# Shaping a helical binder for an archaeal CoA-binding protein

How does a small protein cover a surface where oily and charged groups lie side by side? This site on an archaeal CoA-binding domain-containing protein mixes leucines, methionines and a phenylalanine with acidic side chains and exposed loop backbone. A binder has to shield nonpolar groups from water without leaving polar ones buried and unpaired.

Target sequence: MQTLKDLPQETAIEHCIEMKNIALIGISPLPESASYQDLKGMLERGYTIHLVNPSLSKRGIKILGLNVYSSMVEIEDVVEVVNLHVATEDVGKWMDDLSERMERHGDIGAIWFEPNIDPAQYLEDAYDFGWMVITEVCILSEIKKADAGHNNAEIRP

The starting design is a 73-residue minibinder that meets the target with two helices: MEEEEERERERERERELYRIFFEALREARREIAKLVGKVENGEERREIFREAMRMYTEALFQEFQEEMEKARD

Modelled complex:
């Protein structure tokens, strides 16, 4: 194992879900959306979530009582994990915003690309910031698996 | 039985070493951000931060690997 990119994803997930301060980029106000359902499930489990979506921020929209920021640098509180719910073509601009936050705060330790995002172009940059990188899996699903994985398989039937 | 308990103990020790490593990285990121915050040029600041983090992460990970090897012995 030479660098963080050699870290098994299962190990990265295990440690990432222990970090409770999450910025959710690409929040949708639609209750049926994946981002909204992830937000709701994470709030119910004691996570602190900061929401980022420029269009919603300009409209002054609140989601589940939470303010929506237009950028990562506007978040005053600590951010440990960034959960991306954006289209692949938008990842680059968010990586620029995240870079600026790191230069000011240095608080992000992980980036979590939700399914259907192709992060390949940006993986080396993410590792260069000292981040754990998670891809291909839903953050809320992994949190739920960790809860159930406390030997619930033997209890379930 | 005894082999499974030994593996579980090894996994717990590895998990603790990972926590120590990630905490050290977190502290490094914060300190590096404070230092580069004095650099006015944004492109220069970004490059210095990235290079410092890459260097420190590689060095720390090498030390961490040595500790992981000891934990398995």
């Amino acid at each position: 194992m030479q660098t963080l990119k050699d870290l098994p994803q299962e190990t990265a997930i295990e440690h990432c879900i222990e970090m409770k301060n999450i910025a959710l980029i690409g929040i949708s106000p639609l209750p049926e959306s994946a981002s909204y359902q992830d937000l709701k499930g994470m709030l119910e489990r004691g996570y602190t979530i900061h929401l980022v979506n420029p269009s919603l921020s300009k409209r002054g929209i609140k989601i589940l009582g939470l303010n929506v920021y237009s950028s990562m640098v506007e978040i005053e509180d600590v951010v440990e994990v960034v959960n991306l719910h954006v289209a692949t073509e938008d990842v680059g601009k968010w990586m620029d915003d995240l870079s600026e936050r790191m230069e000011r705060h240095g608080d992000i330790g992980a980036i979590w690309f939700e399914p259907n995002i192709d992060p390949a172009q940006y993986l080396e940059d993410a590792y260069d910031f000292g981040w754990m990188v998670i891809t291909e899996v839903c953050i809320l699903s992994e949190i739920k698996k960790a809860d159930a994985g406390h030997n619930n398989a033997e209890i379930r039937p | 039985m005894e082999e499974e308990e030994e593996r579980e103990r090894e996994r717990e020790r590895e998990r603790e070493l990972y926590r120590i490593f990630f905490e050290a990285l977190r502290e490094a990121r914060r300190e590096i951000a404070k230092l580069v915050g004095k650099v006015e040029n944004g492109e220069e600041r970004r490059e210095i931060f990235r290079e410092a983090m890459r260097m420190y992460t590689e060095a720390l990970f090498q030390e961490f690997q040595e500790e992981m090897e000891k934990a398995r012995d």

All structures and binding outcomes here are model predictions, and experiments might disagree. Each mutant is made from the running best, initially the starting design, and compared with it. Residues belong to the binder unless marked as the target's.

## Around the target's N-terminal region

Tyr18 on helix 1 lies against target Leu7, Thr11 and His15, and Thr57 on helix 2 against target Leu4. Is Tyr18Ala/Thr57Ala going to bind worse? No, it is predicted to bind about equally, and the starting design stays. Both alanines make only marginal contact, but Leu25 now reaches target Leu4, and such shifts may offset the lost packing.

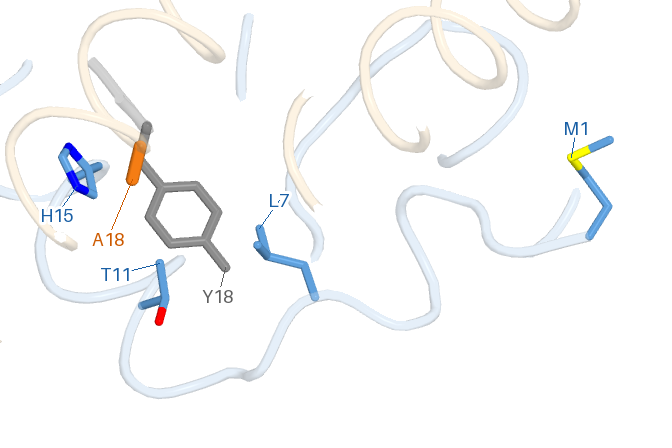
Tyr18Ala near target Leu7, Thr11 and His15, with the old side chain gray, the new one orange and target residues blue. Dashes in these pictures mark polar contacts in a single prediction; the discussion ignores those that don't recur across predictions.

Tyr18Ala/Gln65Leu removes the same ring and replaces Gln65 on helix 2, which grazes target Met1. Is this a better binder than the running best? Yes, it is predicted to be better, and it becomes the running best. Leu65 rests on target Gln2, Gln62 hydrogen-bonds to that residue's backbone, and Phe61 reaches target Leu7. A closer fit at this end of helix 2 may explain the gain, though neither substitution is tested alone.

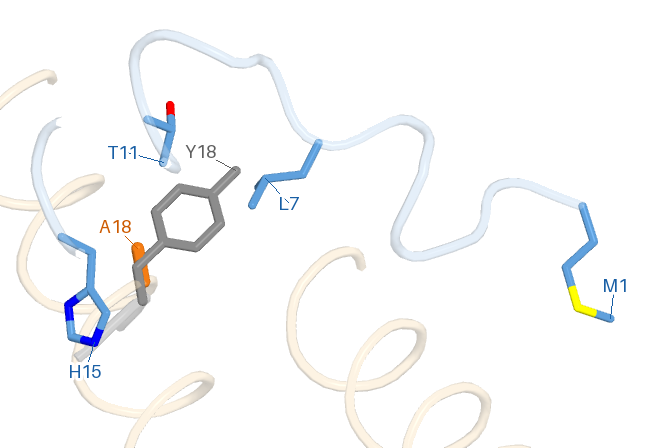
Tyr18Ala with target Met1, Leu7, Thr11 and His15.

## The acidic helices and the patch around target His15

Arg46 on helix 2 hydrogen-bonds to target Ser99 and forms a salt bridge with target Glu103, while Met53 contacts target Phe129. Is Arg46Lys/Met53Gly stronger, weaker or unchanged? The model makes it a much weaker binder. Lys46 touches target Glu103 without either polar interaction, and Gly53 offers almost no contact. Glycine also tends to destabilize helices, so either substitution could be responsible.

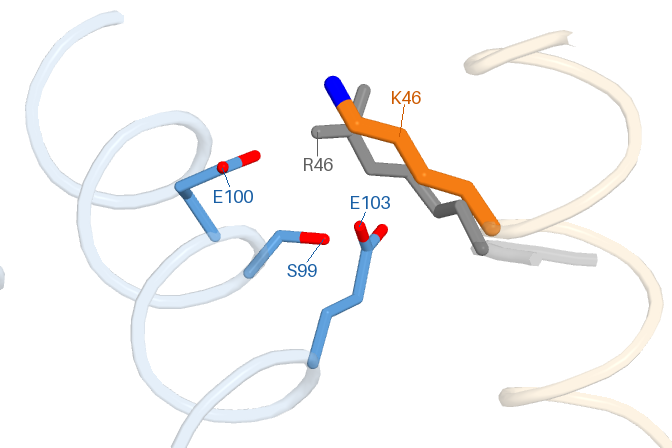
Arg46Lys beside target Ser99, Glu100 and Glu103.

Phe22 on helix 1 sits among target Leu7, His15 and Met132, and Leu65 touches target Gln2. What happens with Phe22Arg/Leu65Glu? Predicted binding falls sharply, and the binder can no longer be placed reliably. Both substitutions put charges at packing positions, where shedding water is probably costly.

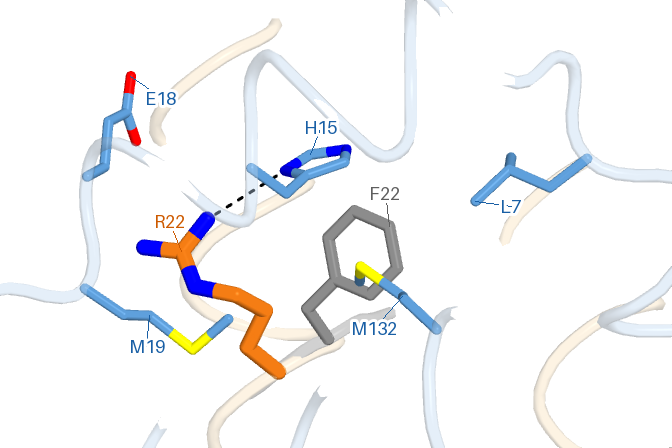
Phe22Arg among target Leu7, His15, Glu18, Met19 and Met132.

On helix 2, Arg50 only brushes target Asp125, Asp128 and Phe129, and Glu58 has no lasting contact. How does Arg50Lys/Glu58Thr fare? Computed binding improves, and both substitutions are carried forward. Lys50 forms a salt bridge with target Asp125 and lies against target Asp128 and Phe129, while Thr58 meets target Met1. Leu25 and Met53 also gain contacts. The shorter cation may fit better, and removing a glutamate may help near an acidic surface.

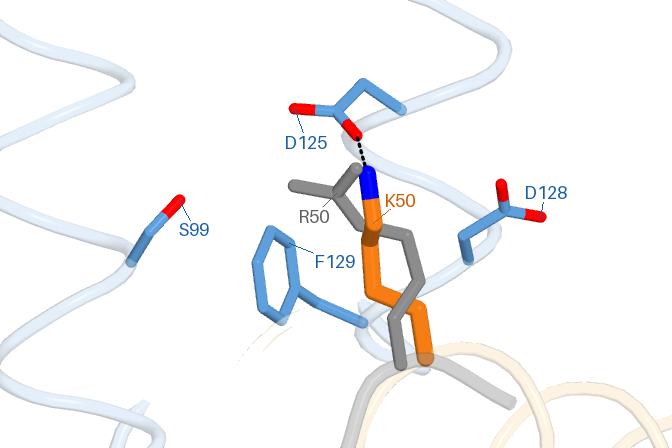
Arg50Lys with target Asp125, Asp128 and Phe129.

## Target Glu103, nearby loops and the central packing

Arg45 on helix 2 forms a salt bridge with target Glu103, while Glu8 on helix 1 has no steady partner on the target. Does Glu8Asp/Arg45Lys make the binder less effective? No, it is modelled as about equally effective, and the running best stays. Asp8 remains uninvolved, and Lys45 touches target Glu103 without the salt bridge, suggesting that this bridge is dispensable.

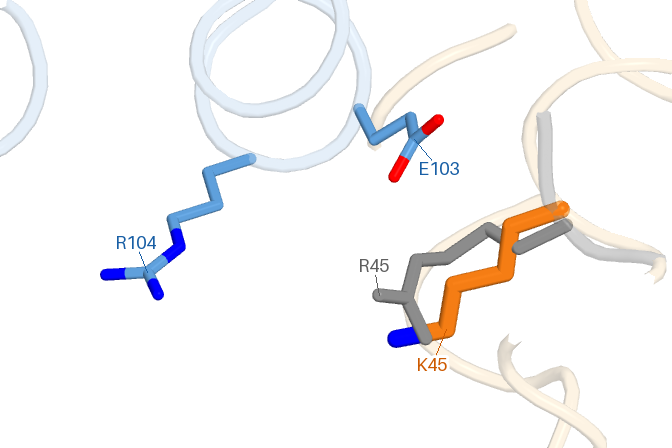
Arg45Lys beside target Glu103 and Arg104.

Arg29 on helix 1 lies against target Met102, Gly106 and Ile108 and hydrogen-bonds to the backbone of target Ile108 and Gly130. Is Glu8Asp/Arg29Ile going to bind worse? Yes, the prediction is far worse. Ile29 still packs in this region, but its side chain cannot donate hydrogen bonds. Since the previous mutant tolerates Glu8Asp, the loss of arginine's bonds to the loops is the likely cause.

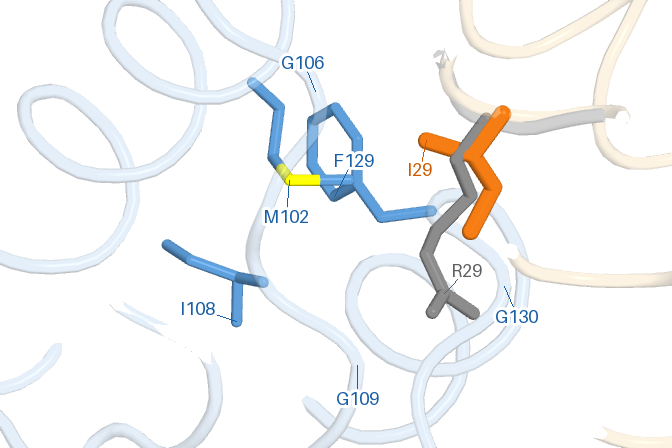
Arg29Ile with target Met102, Gly106, Ile108 and Gly130.

Phe22Arg/Gln62Met replaces the ring against target Leu7, His15 and Met132, along with the helix 2 glutamine bonded to the backbone of target Gln2. Is it better than the running best? No, it is predicted to be far poorer, with no dependable bound structure. Both mutants containing Arg22 behave this way, which suggests that the patch disfavors the charge, although Met62 also gives up a hydrogen-bonding group.

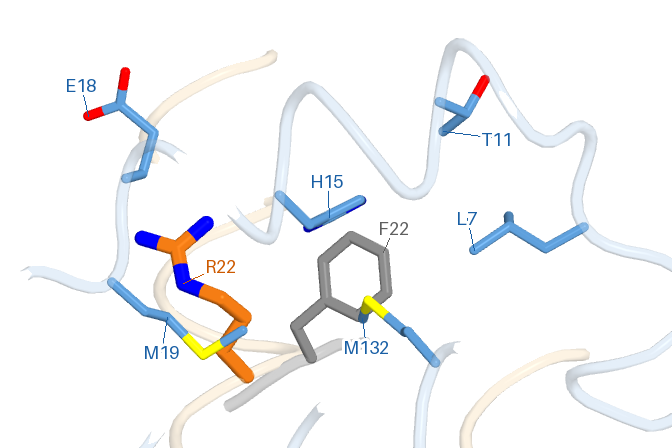
Phe22Arg with target Leu7, Thr11, His15 and Met132.

Arg45 pairs with target Glu103, and Phe49, one turn along, covers target Met102 and Phe129. Does Arg45Pro/Phe49Trp count as stronger, weaker or unchanged? It is computed to be much weaker. Trp49 keeps both contacts, adds target Gly106 and hydrogen-bonds to the backbone of target Phe129, but Arg46 loses its salt bridge to target Glu103. Proline may distort the helix, or the larger ring may displace its neighbors.

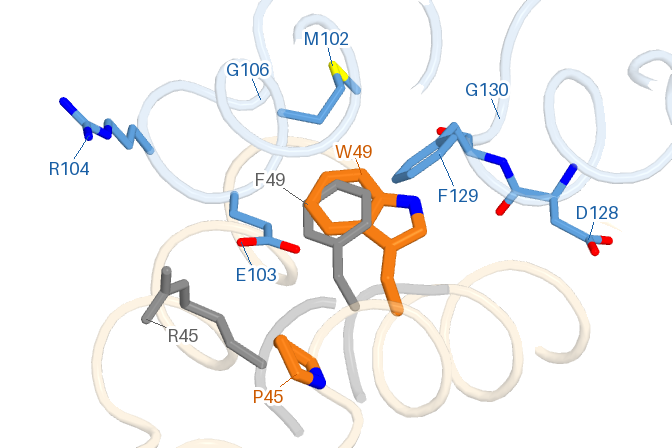
Arg45Pro/Phe49Trp near target Met102, Glu103, Gly106 and Phe129.

## Between the target's N-terminus and its acidic helices

On helix 2, Arg54 forms a salt bridge with target Asp128, and Phe61 nestles among target Gln2, Thr3, Leu4, Asp6 and Leu7. What happens on introducing Arg54Phe/Phe61Trp? Predicted binding decreases greatly. Phe54 hardly reaches target Asp128, and Trp61 gains a hydrogen bond to the backbone of target Gln2 but loses target Leu4 and Asp6. Both the missing charge pair and a poorer ring fit could contribute.

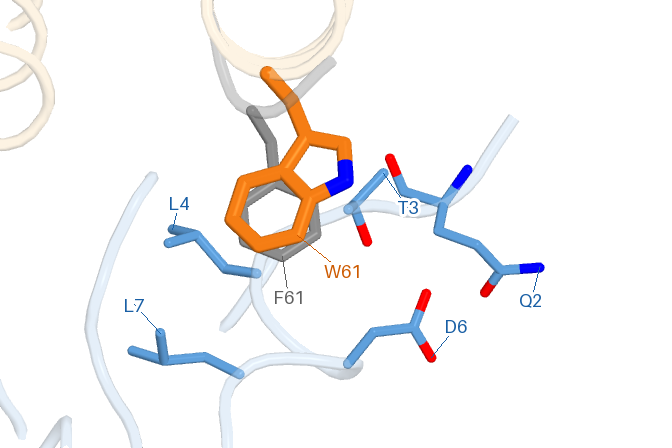
Phe61Trp among target Gln2, Thr3, Leu4, Asp6 and Leu7.

Lys50Val/Phe61Asn replaces that same ring and the lysine paired with target Asp125. What is the binding outcome? It is severely impaired in the model. Val50 keeps its packing but cannot form the salt bridge, and Asn61 touches only target Gln2 and Thr3. A small amide probably cannot cover the target's leucines as a ring does, though the two losses cannot be separated.

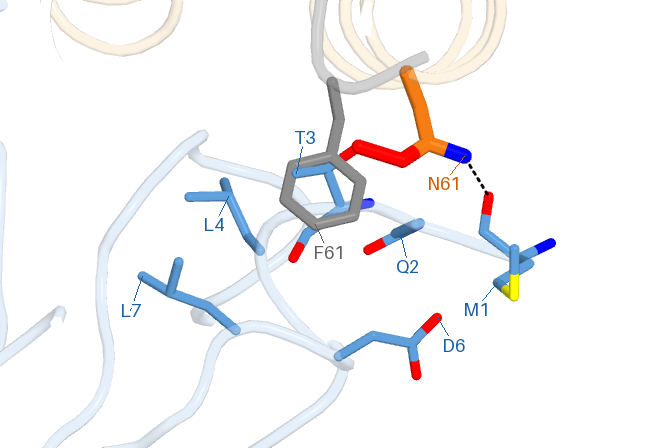
Phe61Asn with target Gln2, Thr3, Leu4 and Leu7.

Leu25 on helix 1 contacts target Leu4, and Arg45 pairs with target Glu103. Does Leu25Ile/Arg45Leu make the binder less effective? Yes, it is predicted to be far less effective. No trustworthy arrangement emerges, so contacts cannot explain the result. Isoleucine's branching near the backbone may fit badly, or leucine may be a poor neighbor for the target's glutamate.

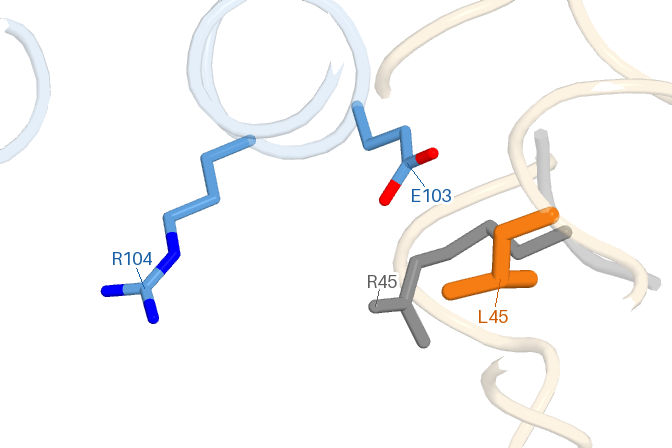
Arg45Leu beside target Glu103 and Arg104.

Arg45Lys/Leu65Ile changes the partner of target Glu103 and the leucine resting on target Gln2. Will it bind worse? No, it is expected to bind about equally, and it is not kept. Lys45 again touches target Glu103, while Ile65 loses steady contact. Leucine's packing here may be minor, or offset by new contacts from Val36 and Arg46 to target Glu103.

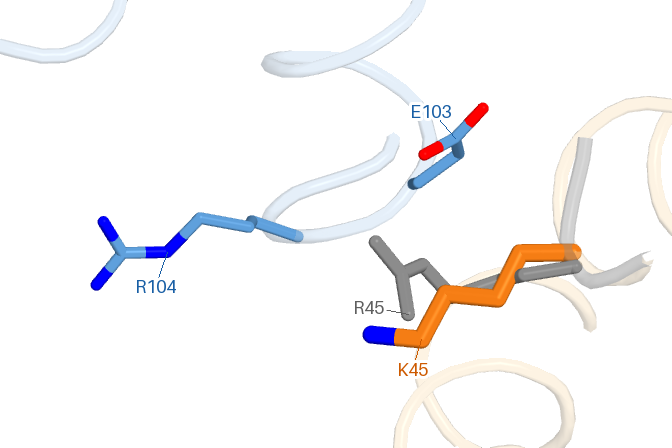
Arg45Lys with target Glu103 and Arg104.

## Around target Leu7, Glu14 and His15

Phe22 contacts target Leu7, His15 and Met132, while Phe64 on helix 2 only skims target Leu7. Is Phe22Ile/Phe64Tyr better than the running best? Yes, it is predicted to bind better, and it takes over. Ile22 retains target His15 and Met132, Tyr64 now covers target Leu7, and Arg29 adds packing against target Gly130. Sharing the patch between the two helices may give a better fit.

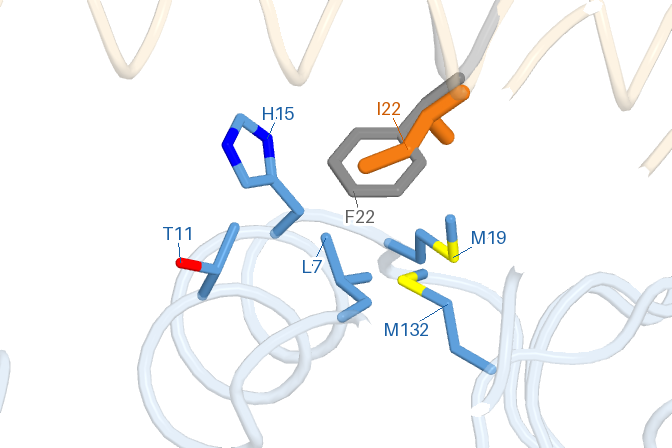
Phe22Ile among target Leu7, His15, Met19 and Met132.

Ile22Val/Arg45Lys trims the side chain against target His15 and Met132 and replaces the arginine paired with target Glu103. Is it stronger, weaker or unchanged? Computed binding is essentially unchanged, so the running best stays. Val22 keeps both contacts and Lys45 still touches target Glu103, suggesting that a smaller nonpolar residue can serve at position 22.

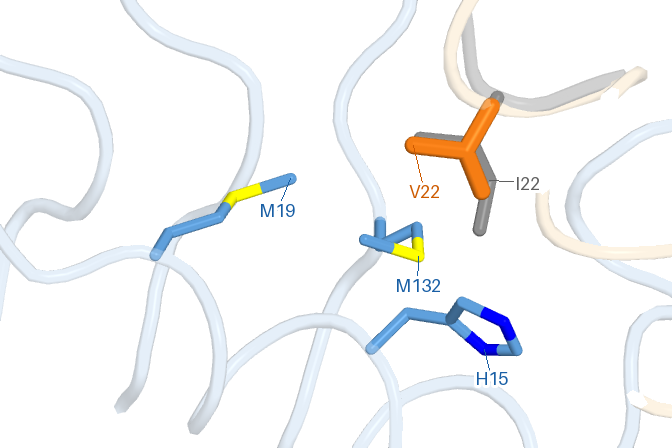
Ile22Val with target His15, Met19 and Met132.

Arg45Lys/Phe61Glu combines the same substitution beside target Glu103 with replacement of the ring spanning target Gln2 to Leu7. How does it fare? Predicted binding is greatly impaired. Glu61 retains only target Gln2 and Thr3. Because other mutants tolerate Lys45, the likely cause is a carboxylate that leaves the target's leucines uncovered and may be repelled by target Asp6.

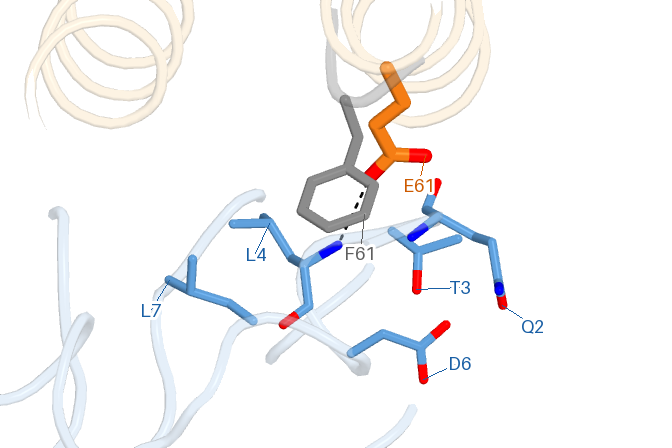
Phe61Glu among target Gln2, Thr3, Leu4, Asp6 and Leu7.

Arg15 on helix 1 forms a salt bridge with target Glu14, and Ile22 touches target His15 and Met132. What happens with Arg15Leu/Ile22Val? Modelled binding decreases, and the mutant is set aside. Leu15 makes only glancing contacts, and Val22 this time loses target Met132. The earlier tolerance of valine points toward the missing salt bridge, though reduced packing may contribute.

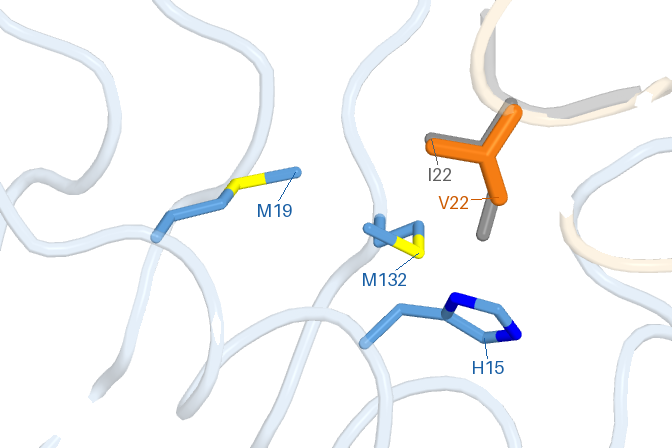
Ile22Val beside target His15, Met19 and Met132.

## The whole interface

The overall best design is Tyr18Ala/Phe22Ile/Arg50Lys/Glu58Thr/Phe64Tyr/Gln65Leu. It is predicted to bind far better than the starting design, with a confidently modelled interface.

Final sequence: MEEEEERERERERERELARIFIEALREARREIAKLVGKVENGEERREIFKEAMRMYTTALFQEYLEEMEKARD

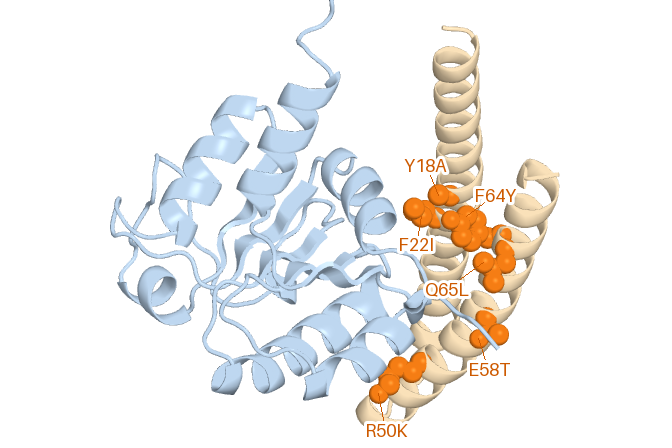
The final complex, with the target pale blue, the binder pale orange and side chains that differ from the start as orange spheres.

## What this target wants

The predictions favor nonpolar cover for the target's N-terminal leucines and its His15 and Met132 patch. Phenylalanine appears to suit position 61, where mutants carrying tryptophan, asparagine or glutamate all fare much worse. Position 22 accepts phenylalanine, isoleucine and, in one pairing, valine. Phe21, Leu25, Thr58, Tyr64 and Leu65 extend the packing along the target's N-terminus, while Phe49 and Met53 cover target Phe129. Position 18 can be as small as alanine.

Around that packing, the predictions favor hydrogen-bond donors and positive charges: Arg29 for the target's loop backbone, Arg15 for target Glu14, and Arg46, Lys50 and Arg54 for its acidic helices. Either arginine or lysine serves at position 45.

Because the substitutions come in pairs, individual preferences remain inferences. Taken together, the predictions favor avoiding charge at positions 22 and 61, nonpolar replacements for the interface's arginines and lysine, and glycine or proline within helix 2.